# Fitting a minibinder to ribulose-phosphate 3-epimerase

The starting design is an 84-residue minibinder that lays its first strand alongside a strand of its target, ribulose-phosphate 3-epimerase from Helicobacter pylori. Its three helices rest on the surrounding surface, much of it loops.

Target sequence: MKVAPSLLSADFMHLAKEIESVSNADFLHVDVMDGHYVPNLTMGPVVLENVTQMSQVPLDVHLMVENASFFAELFAPLKPQIISIHAENEKHPHRVLQLIKNLGITPGIVLNPHTHEESIKYLLESVGLVLLMSVNPGFGGQKFLDLVLEKCLKVKELIKRYNPSCLLEVDGGVNDKNIFELQQAGVDVVVSGSYIFKSKDRKLAIEGLQNVRQSLA

Starting binder: MAKKLSRDEYAKKFIDWLENDPEGKKQWKKFKKLAKKASKGRKYVYFQGNGDHFVFDSKTGKPRKASDKEVEKAYDELYKKKSK

In silico complex, binder last:
Amino acid sequence: MKVAPSLLSADFMHLAKEIESVSNADFLHVDVMDGHYVPNLTMGPVVLENVTQMSQVPLDVHLMVENASFFAELFAPLKPQIISIHAENEKHPHRVLQLIKNLGITPGIVLNPHTHEESIKYLLESVGLVLLMSVNPGFGGQKFLDLVLEKCLKVKELIKRYNPSCLLEVDGGVNDKNIFELQQAGVDVVVSGSYIFKSKDRKLAIEGLQNVRQSLA
Amino acid sequence: MAKKLSRDEYAKKFIDWLENDPEGKKQWKKFKKLAKKASKGRKYVYFQGNGDHFVFDSKTGKPRKASDKEVEKAYDELYKKKSK
């Protein structure tokens, strides 16, 4: 399992130390919010310029923005490995995915929990990653995780058919208690925020997520 | 030795850092330009950072911690506009 700690959960007052504490991760997950697609704004752009000088861990950028083309070009100088856009907000998603690819970056497509996986069937050949969002933890959190597992299985079947090299990523409530089920559902990459950054030993927490199914060890 | 701070204590420390620390002030100055641009006439712009939710007041230019209820209300209002 590949692991992508979410920098949104990091201590921005001590960012260099926070990034070093997760240096064994496979990606650094960067959430970009514009205050329009979602009501929140991220401090991301200002903070992220320093991140690329502090770490060699590849960036996994998630755009939660109305103007994905503008933000993709804005972040391109940081040379992220992946830039993902939301399927639900794009009138012309294939055009934006092509722009990201032409920038030399792997494009990704994101689905909110309520969005049916068939909506991206014809985009799968144009992306290297699909990100499935979970809802925030709360009433019925176990039920919501079960929904994500079912969607993972269906998306993985579409990936096998249309683009077998495409990665499947999940974000929302990932921890040591659900990592095995996520792996069994065919997930390749997990995003985890507070579970990692609130851990006493962050590198060990990351290793625990990476080394799923150690029954043969 | 590392002290375990509550969520509210971390939020207060972050706000103090943004307002008073030389590096925090530099980051806050850059962020305020983005927040004013994103405001589109709104009095309050909500933002995430340091593991929590905050408010930029476009009139004063000052940050404060957002309550969970404020954030939830902001999401509800945004989705209400989208349904029109």

Binder Y46 and Q48 form backbone hydrogen bonds with target L41, while binder F31 and F47 cover target L41 and M43. The first helix lies against target F12 and M13, and the third against target V38 and P39.

Every structure and binding effect here comes from computation, not measurement. Each step makes one or more swaps in the template, the best binder so far.

## The helices and central strand

Step 1. Does the variant with Q27->I and L78->F gain or lose affinity for the target?

Prediction: It gains affinity. In the third helix, binder L78 rests on target V38, whereas the broader phenylalanine ring spans target H36 through P39. Binder K82 also gains a hydrogen bond to the target H36 backbone and a salt bridge with target E66. Binder position 27 only grazes the target either way, so F78 seems the likelier contributor, though neither swap is tested alone. Both enter the template.

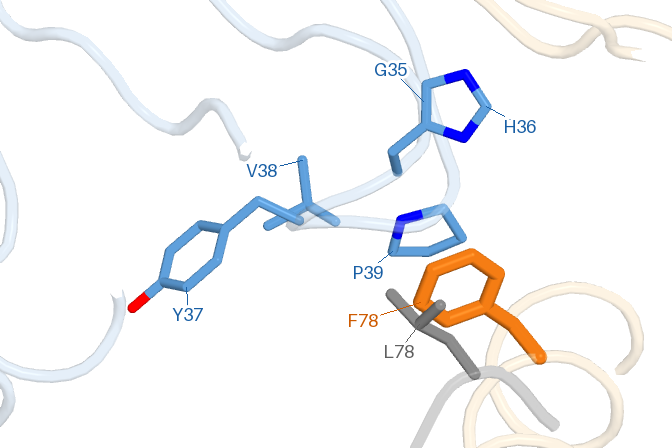
L78->F beside target G35 through P39, with the old side chain gray, the new one orange and target residues blue. In every panel, a dashed line is a polar contact in that particular model; the text counts only contacts that most of the models share.

Step 2. What consequence do A38->Y, Y46->A and N50->F have for binding?

Prediction: Binding becomes weaker. Binder Y38 reaches target H36 and F71 but leaves L41, while binder A46 preserves the strand pairing. In the binder's loop, F50 touches target D11 and M13, but its ring cannot replace asparagine's hydrogen bond to the target F12 backbone. That loss may contribute, and the template stays.

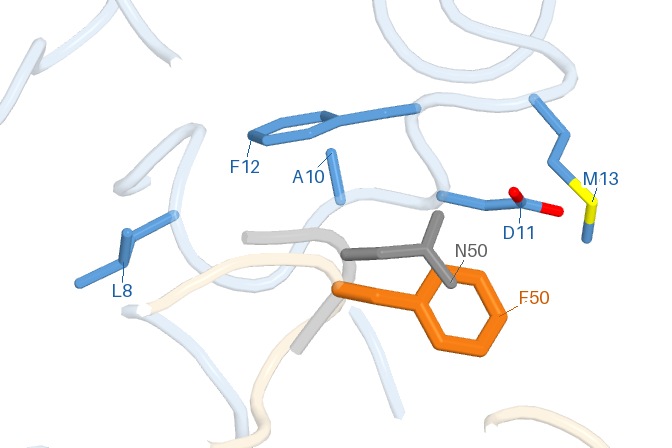
N50->F among target L8, A10, D11, F12 and M13.

Step 3. How do N50->W, Y75->N and F78->H affect recognition of the target?

Prediction: Recognition suffers. Again, an aromatic residue at binder position 50 gives up the bond to target F12. In the third helix, N75 trades tyrosine's contacts with target P39 and N40 for F139, and binder H78 hydrogen-bonds to the backbone of target H36 and Y37. Steps 2 and 3 also both detach binder Y10 from target D11, suggesting that a bulky loop residue disturbs its neighbours. Nothing is kept.

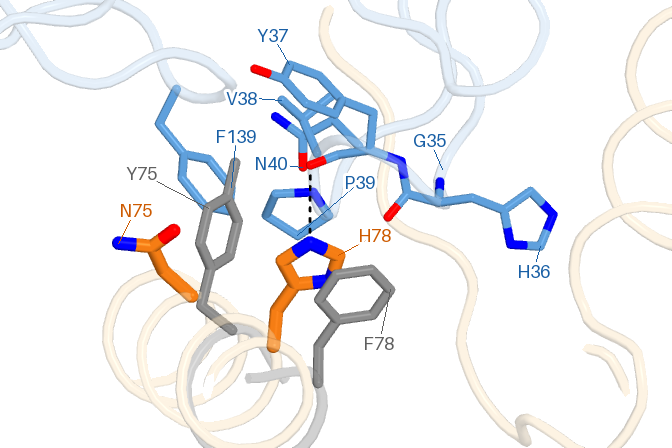
F78->H and Y75->N with target G35 through N40 and F139.

Step 4. Is affinity gained or lost with Q48->L, G49->V and G51->I?

Prediction: Much affinity is lost. In the template, binder Q48 pairs with the backbone of target L41 and M43, and binder G51 with that of target L8. The variant has no reliable placement, so its contacts cannot be read. Replacing two small, flexible glycines with branched residues may crowd the strand's end and the following loop. The swaps are dropped.

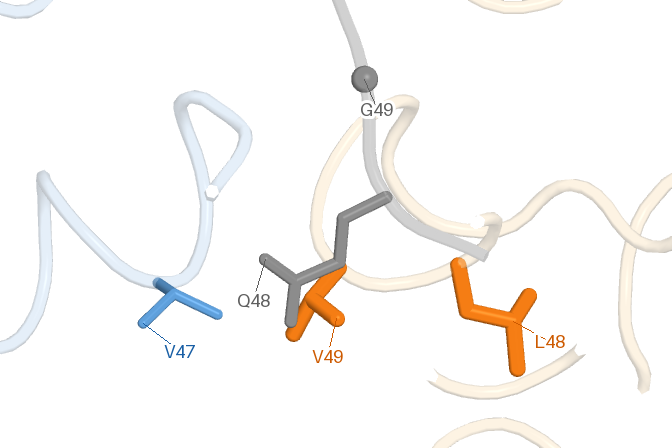
Q48->L and G49->V near target V47, with the old binder laid onto the new pose.

Step 5. What do Q48->I, N50->S and Y75->A do to binding?

Prediction: Binding becomes slightly stronger. Binder I48 keeps glutamine's contacts with target L8, M33, N40 and L41, though a backbone bond to M43 goes. Its hydrocarbon side chain plausibly suits the leucine and methionine there. Binder S50, small and polar, preserves the bond to target F12, while binder A75 gives up most of tyrosine's contact. The credit cannot be divided, and all three join the template.

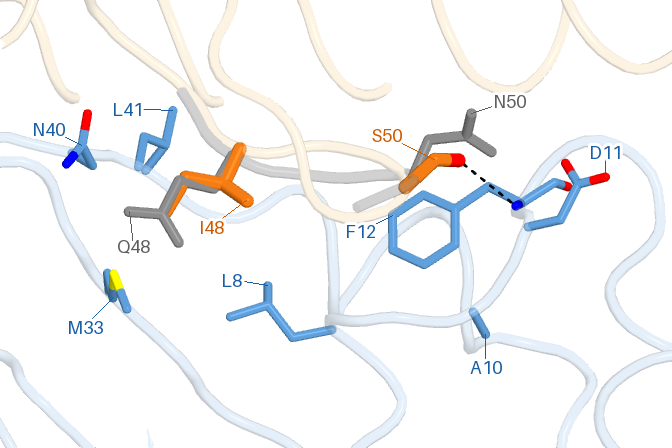
Q48->I and N50->S with target L8, A10, D11, F12, M33, N40 and L41.

Step 6. What effect does G49->A have on how well the binder recognises its target?

Prediction: Recognition improves. Glycine at the end of the binder's strand hardly reaches target F12 and M43, but alanine's methyl group settles against both, probably filling a small hydrophobic gap. Next door, binder S50 gains hydrogen bonds to the backbone of target L8 and A10. This swap comes alone, so it earns the credit, and it is carried forward.

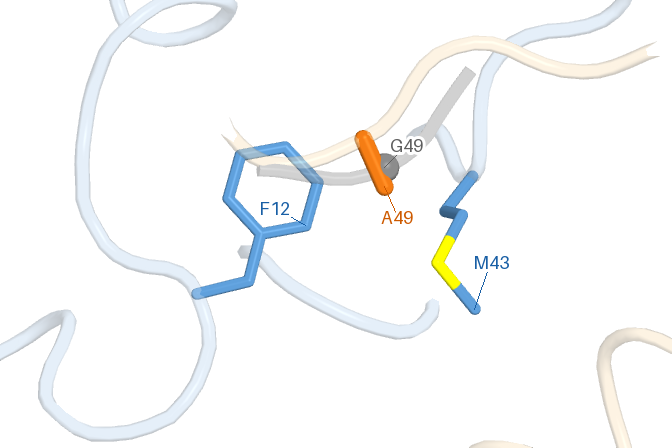
G49->A beside target F12 and M43.

## The flanking helices and second strand

Step 7. Does the variant with Y10->Q and S39->Q gain or lose affinity?

Prediction: It loses affinity. In the first helix, binder Y10 hydrogen-bonds to target D11 and lies against D11 and M13, whereas glutamine finds no lasting contact. Binder S50 also loses its bonds to target L8 and A10. Binder position 39 has no steady partner either way, which points toward the missing tyrosine. The template stands.

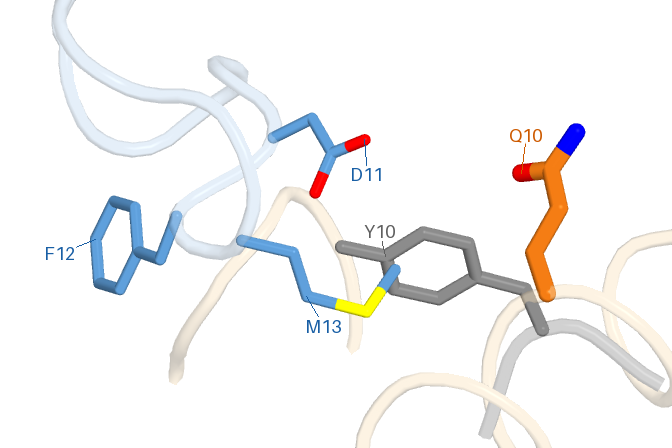
Y10->Q near target D11, F12 and M13.

Step 8. What consequence does V55->A have for binding?

Prediction: Essentially none. This position in the binder's second strand has no lasting target contact with either side chain. Some packing against target F12 and L41 fades elsewhere without evident cost. The template keeps valine.

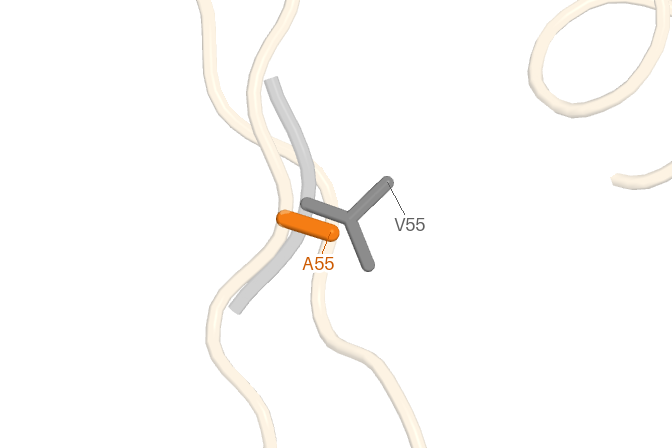
V55->A, with no target residue near enough to draw.

Step 9. How does recognition respond to K13->E and S39->Q?

Prediction: It looks essentially the same. Binder position 13 only brushes target M13 before and after, which may be why reversing its charge matters little. Binder Q39 again finds no steady partner. Neither swap is kept.

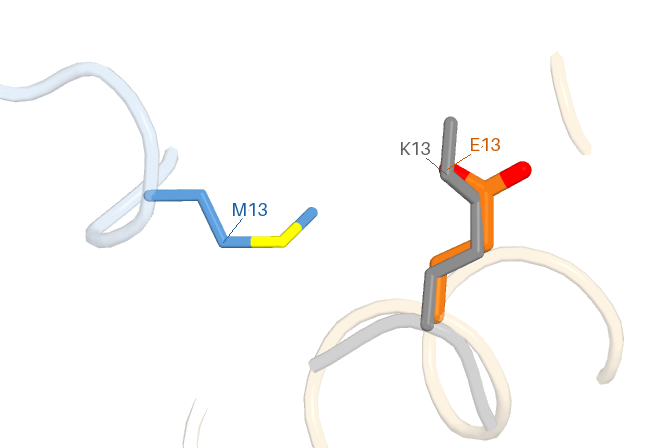
K13->E beside target M13.

## Along the target's loops and strand

Step 10. Do F78->W and K82->E raise or lower affinity?

Prediction: Neither, as affinity is about unchanged. Binder W78 still covers target Y37 through P39, though not H36. Binder E82 loses lysine's hydrogen bond to target H36 and salt bridge with target E66. These links may be dispensable, or tryptophan may compensate, and the contacts do not settle which. The template is retained.

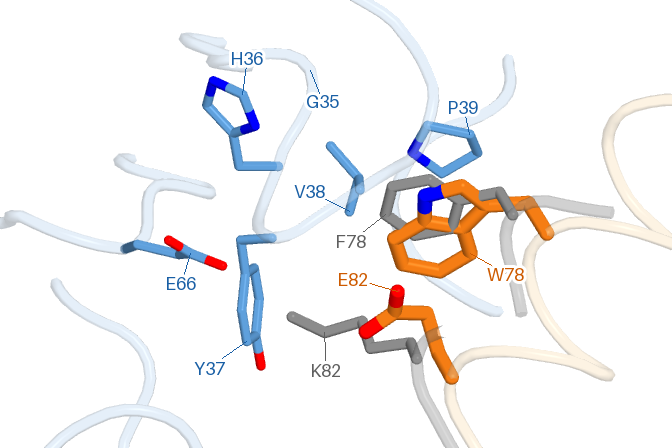
F78->W and K82->E with target G35 through P39 and E66.

Step 11. What happens to binding with S50->D and F78->W?

Prediction: Binding becomes much weaker. Binder D50 loses serine's hydrogen bonds to the backbone of target L8, A10 and F12, and puts a negative charge beside target D11. Binder W78 covers the same residues as phenylalanine and appears tolerated in step 10. Aspartate is therefore the likely cause, through repulsion and lost bonds. Both swaps are discarded.

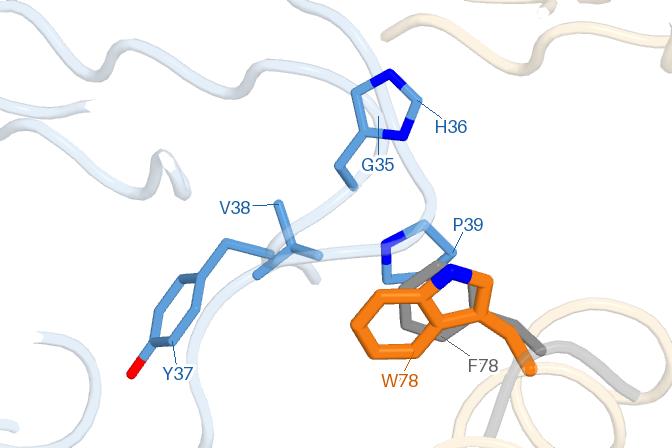
F78->W against target G35 through P39.

Step 12. How do I48->Q and H53->N affect recognition?

Prediction: Recognition suffers. Binder Q48 touches the same residues as isoleucine, but its polar amide may suit target L8 and M33 less well, consistent with step 5. Binder N53 loses histidine's faint contact with target F139, and packing on target L41 and F139 thins elsewhere, so either swap could matter. Neither is adopted.

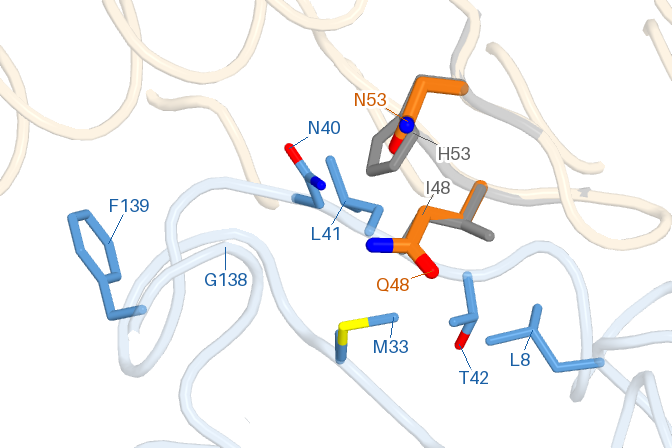
I48->Q and H53->N with target L8, M33, N40, L41, T42, G138 and F139.

Step 13. Does the A35->L variant gain or lose affinity?

Prediction: Neither, with affinity about level. From the binder's second helix, leucine rests against target L41, which alanine scarcely reaches. Binder V45 loses its contact with that same residue, however, so packing may simply be redistributed. The template keeps alanine.

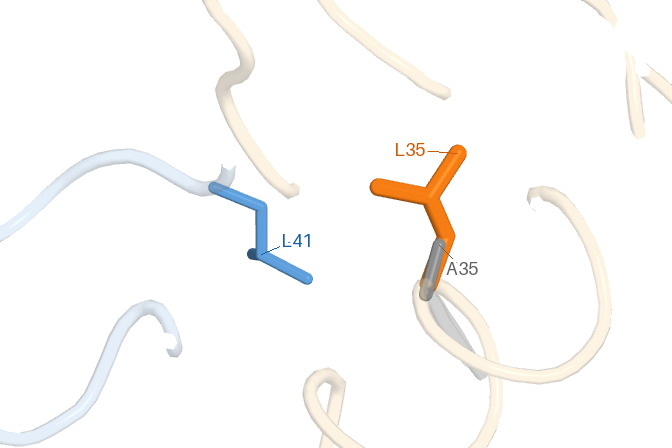
A35->L beside target L41.

Step 14. What consequence do Y10->Q and H53->K have for binding?

Prediction: Binding becomes weaker. Binder Q10 loses tyrosine's hydrogen bond to target D11 and only skims target M13, while binder K53 reaches target G140. Both variants carrying Y10->Q fall behind with different companion swaps, strengthening the inference that tyrosine matters. The swaps are not kept.

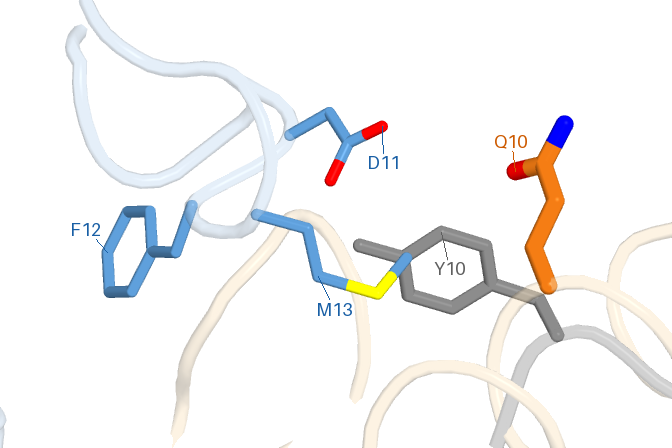
Y10->Q with target D11, F12 and M13.

## The whole interface

The best design is the template from step 6, carrying Q27->I, Q48->I, G49->A, N50->S, Y75->A and L78->F. It is predicted to bind far better than the starting design, with moderate confidence in its modelled interface.

Final binder: MAKKLSRDEYAKKFIDWLENDPEGKKIWKKFKKLAKKASKGRKYVYFIASGDHFVFDSKTGKPRKASDKEVEKAADEFYKKKSK

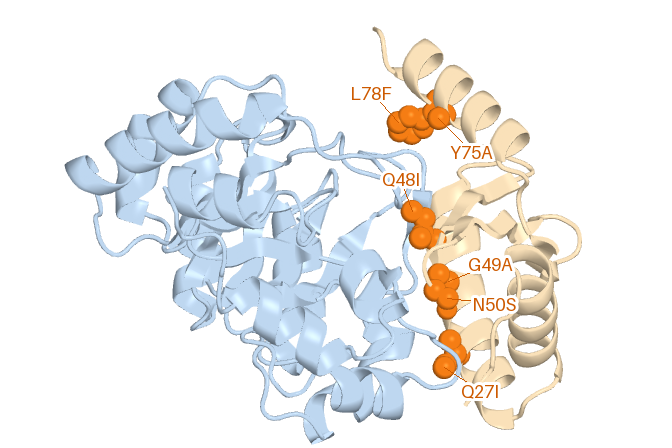
The final complex, with the target pale blue, the binder pale orange and side chains that differ from the start as orange spheres.

The predictions favor a binder strand paired with target L41, with binder F31 and F47 covering the neighbouring hydrophobic surface, though those rings are never varied. The clearest preference is alanine over glycine at binder position 49, against target F12 and M43.

Evidence from combined swaps also favors, on the binder, a hydrophobic isoleucine at 48, a small neutral hydrogen-bonding residue such as serine at 50, tyrosine at 10, and a broad aromatic ring at 78 over the target's H36 to P39 loop. The predictions argue against bulky rings or negative charge at binder position 50, near target D11, and against placing branched side chains at binder positions 49 and 51 together.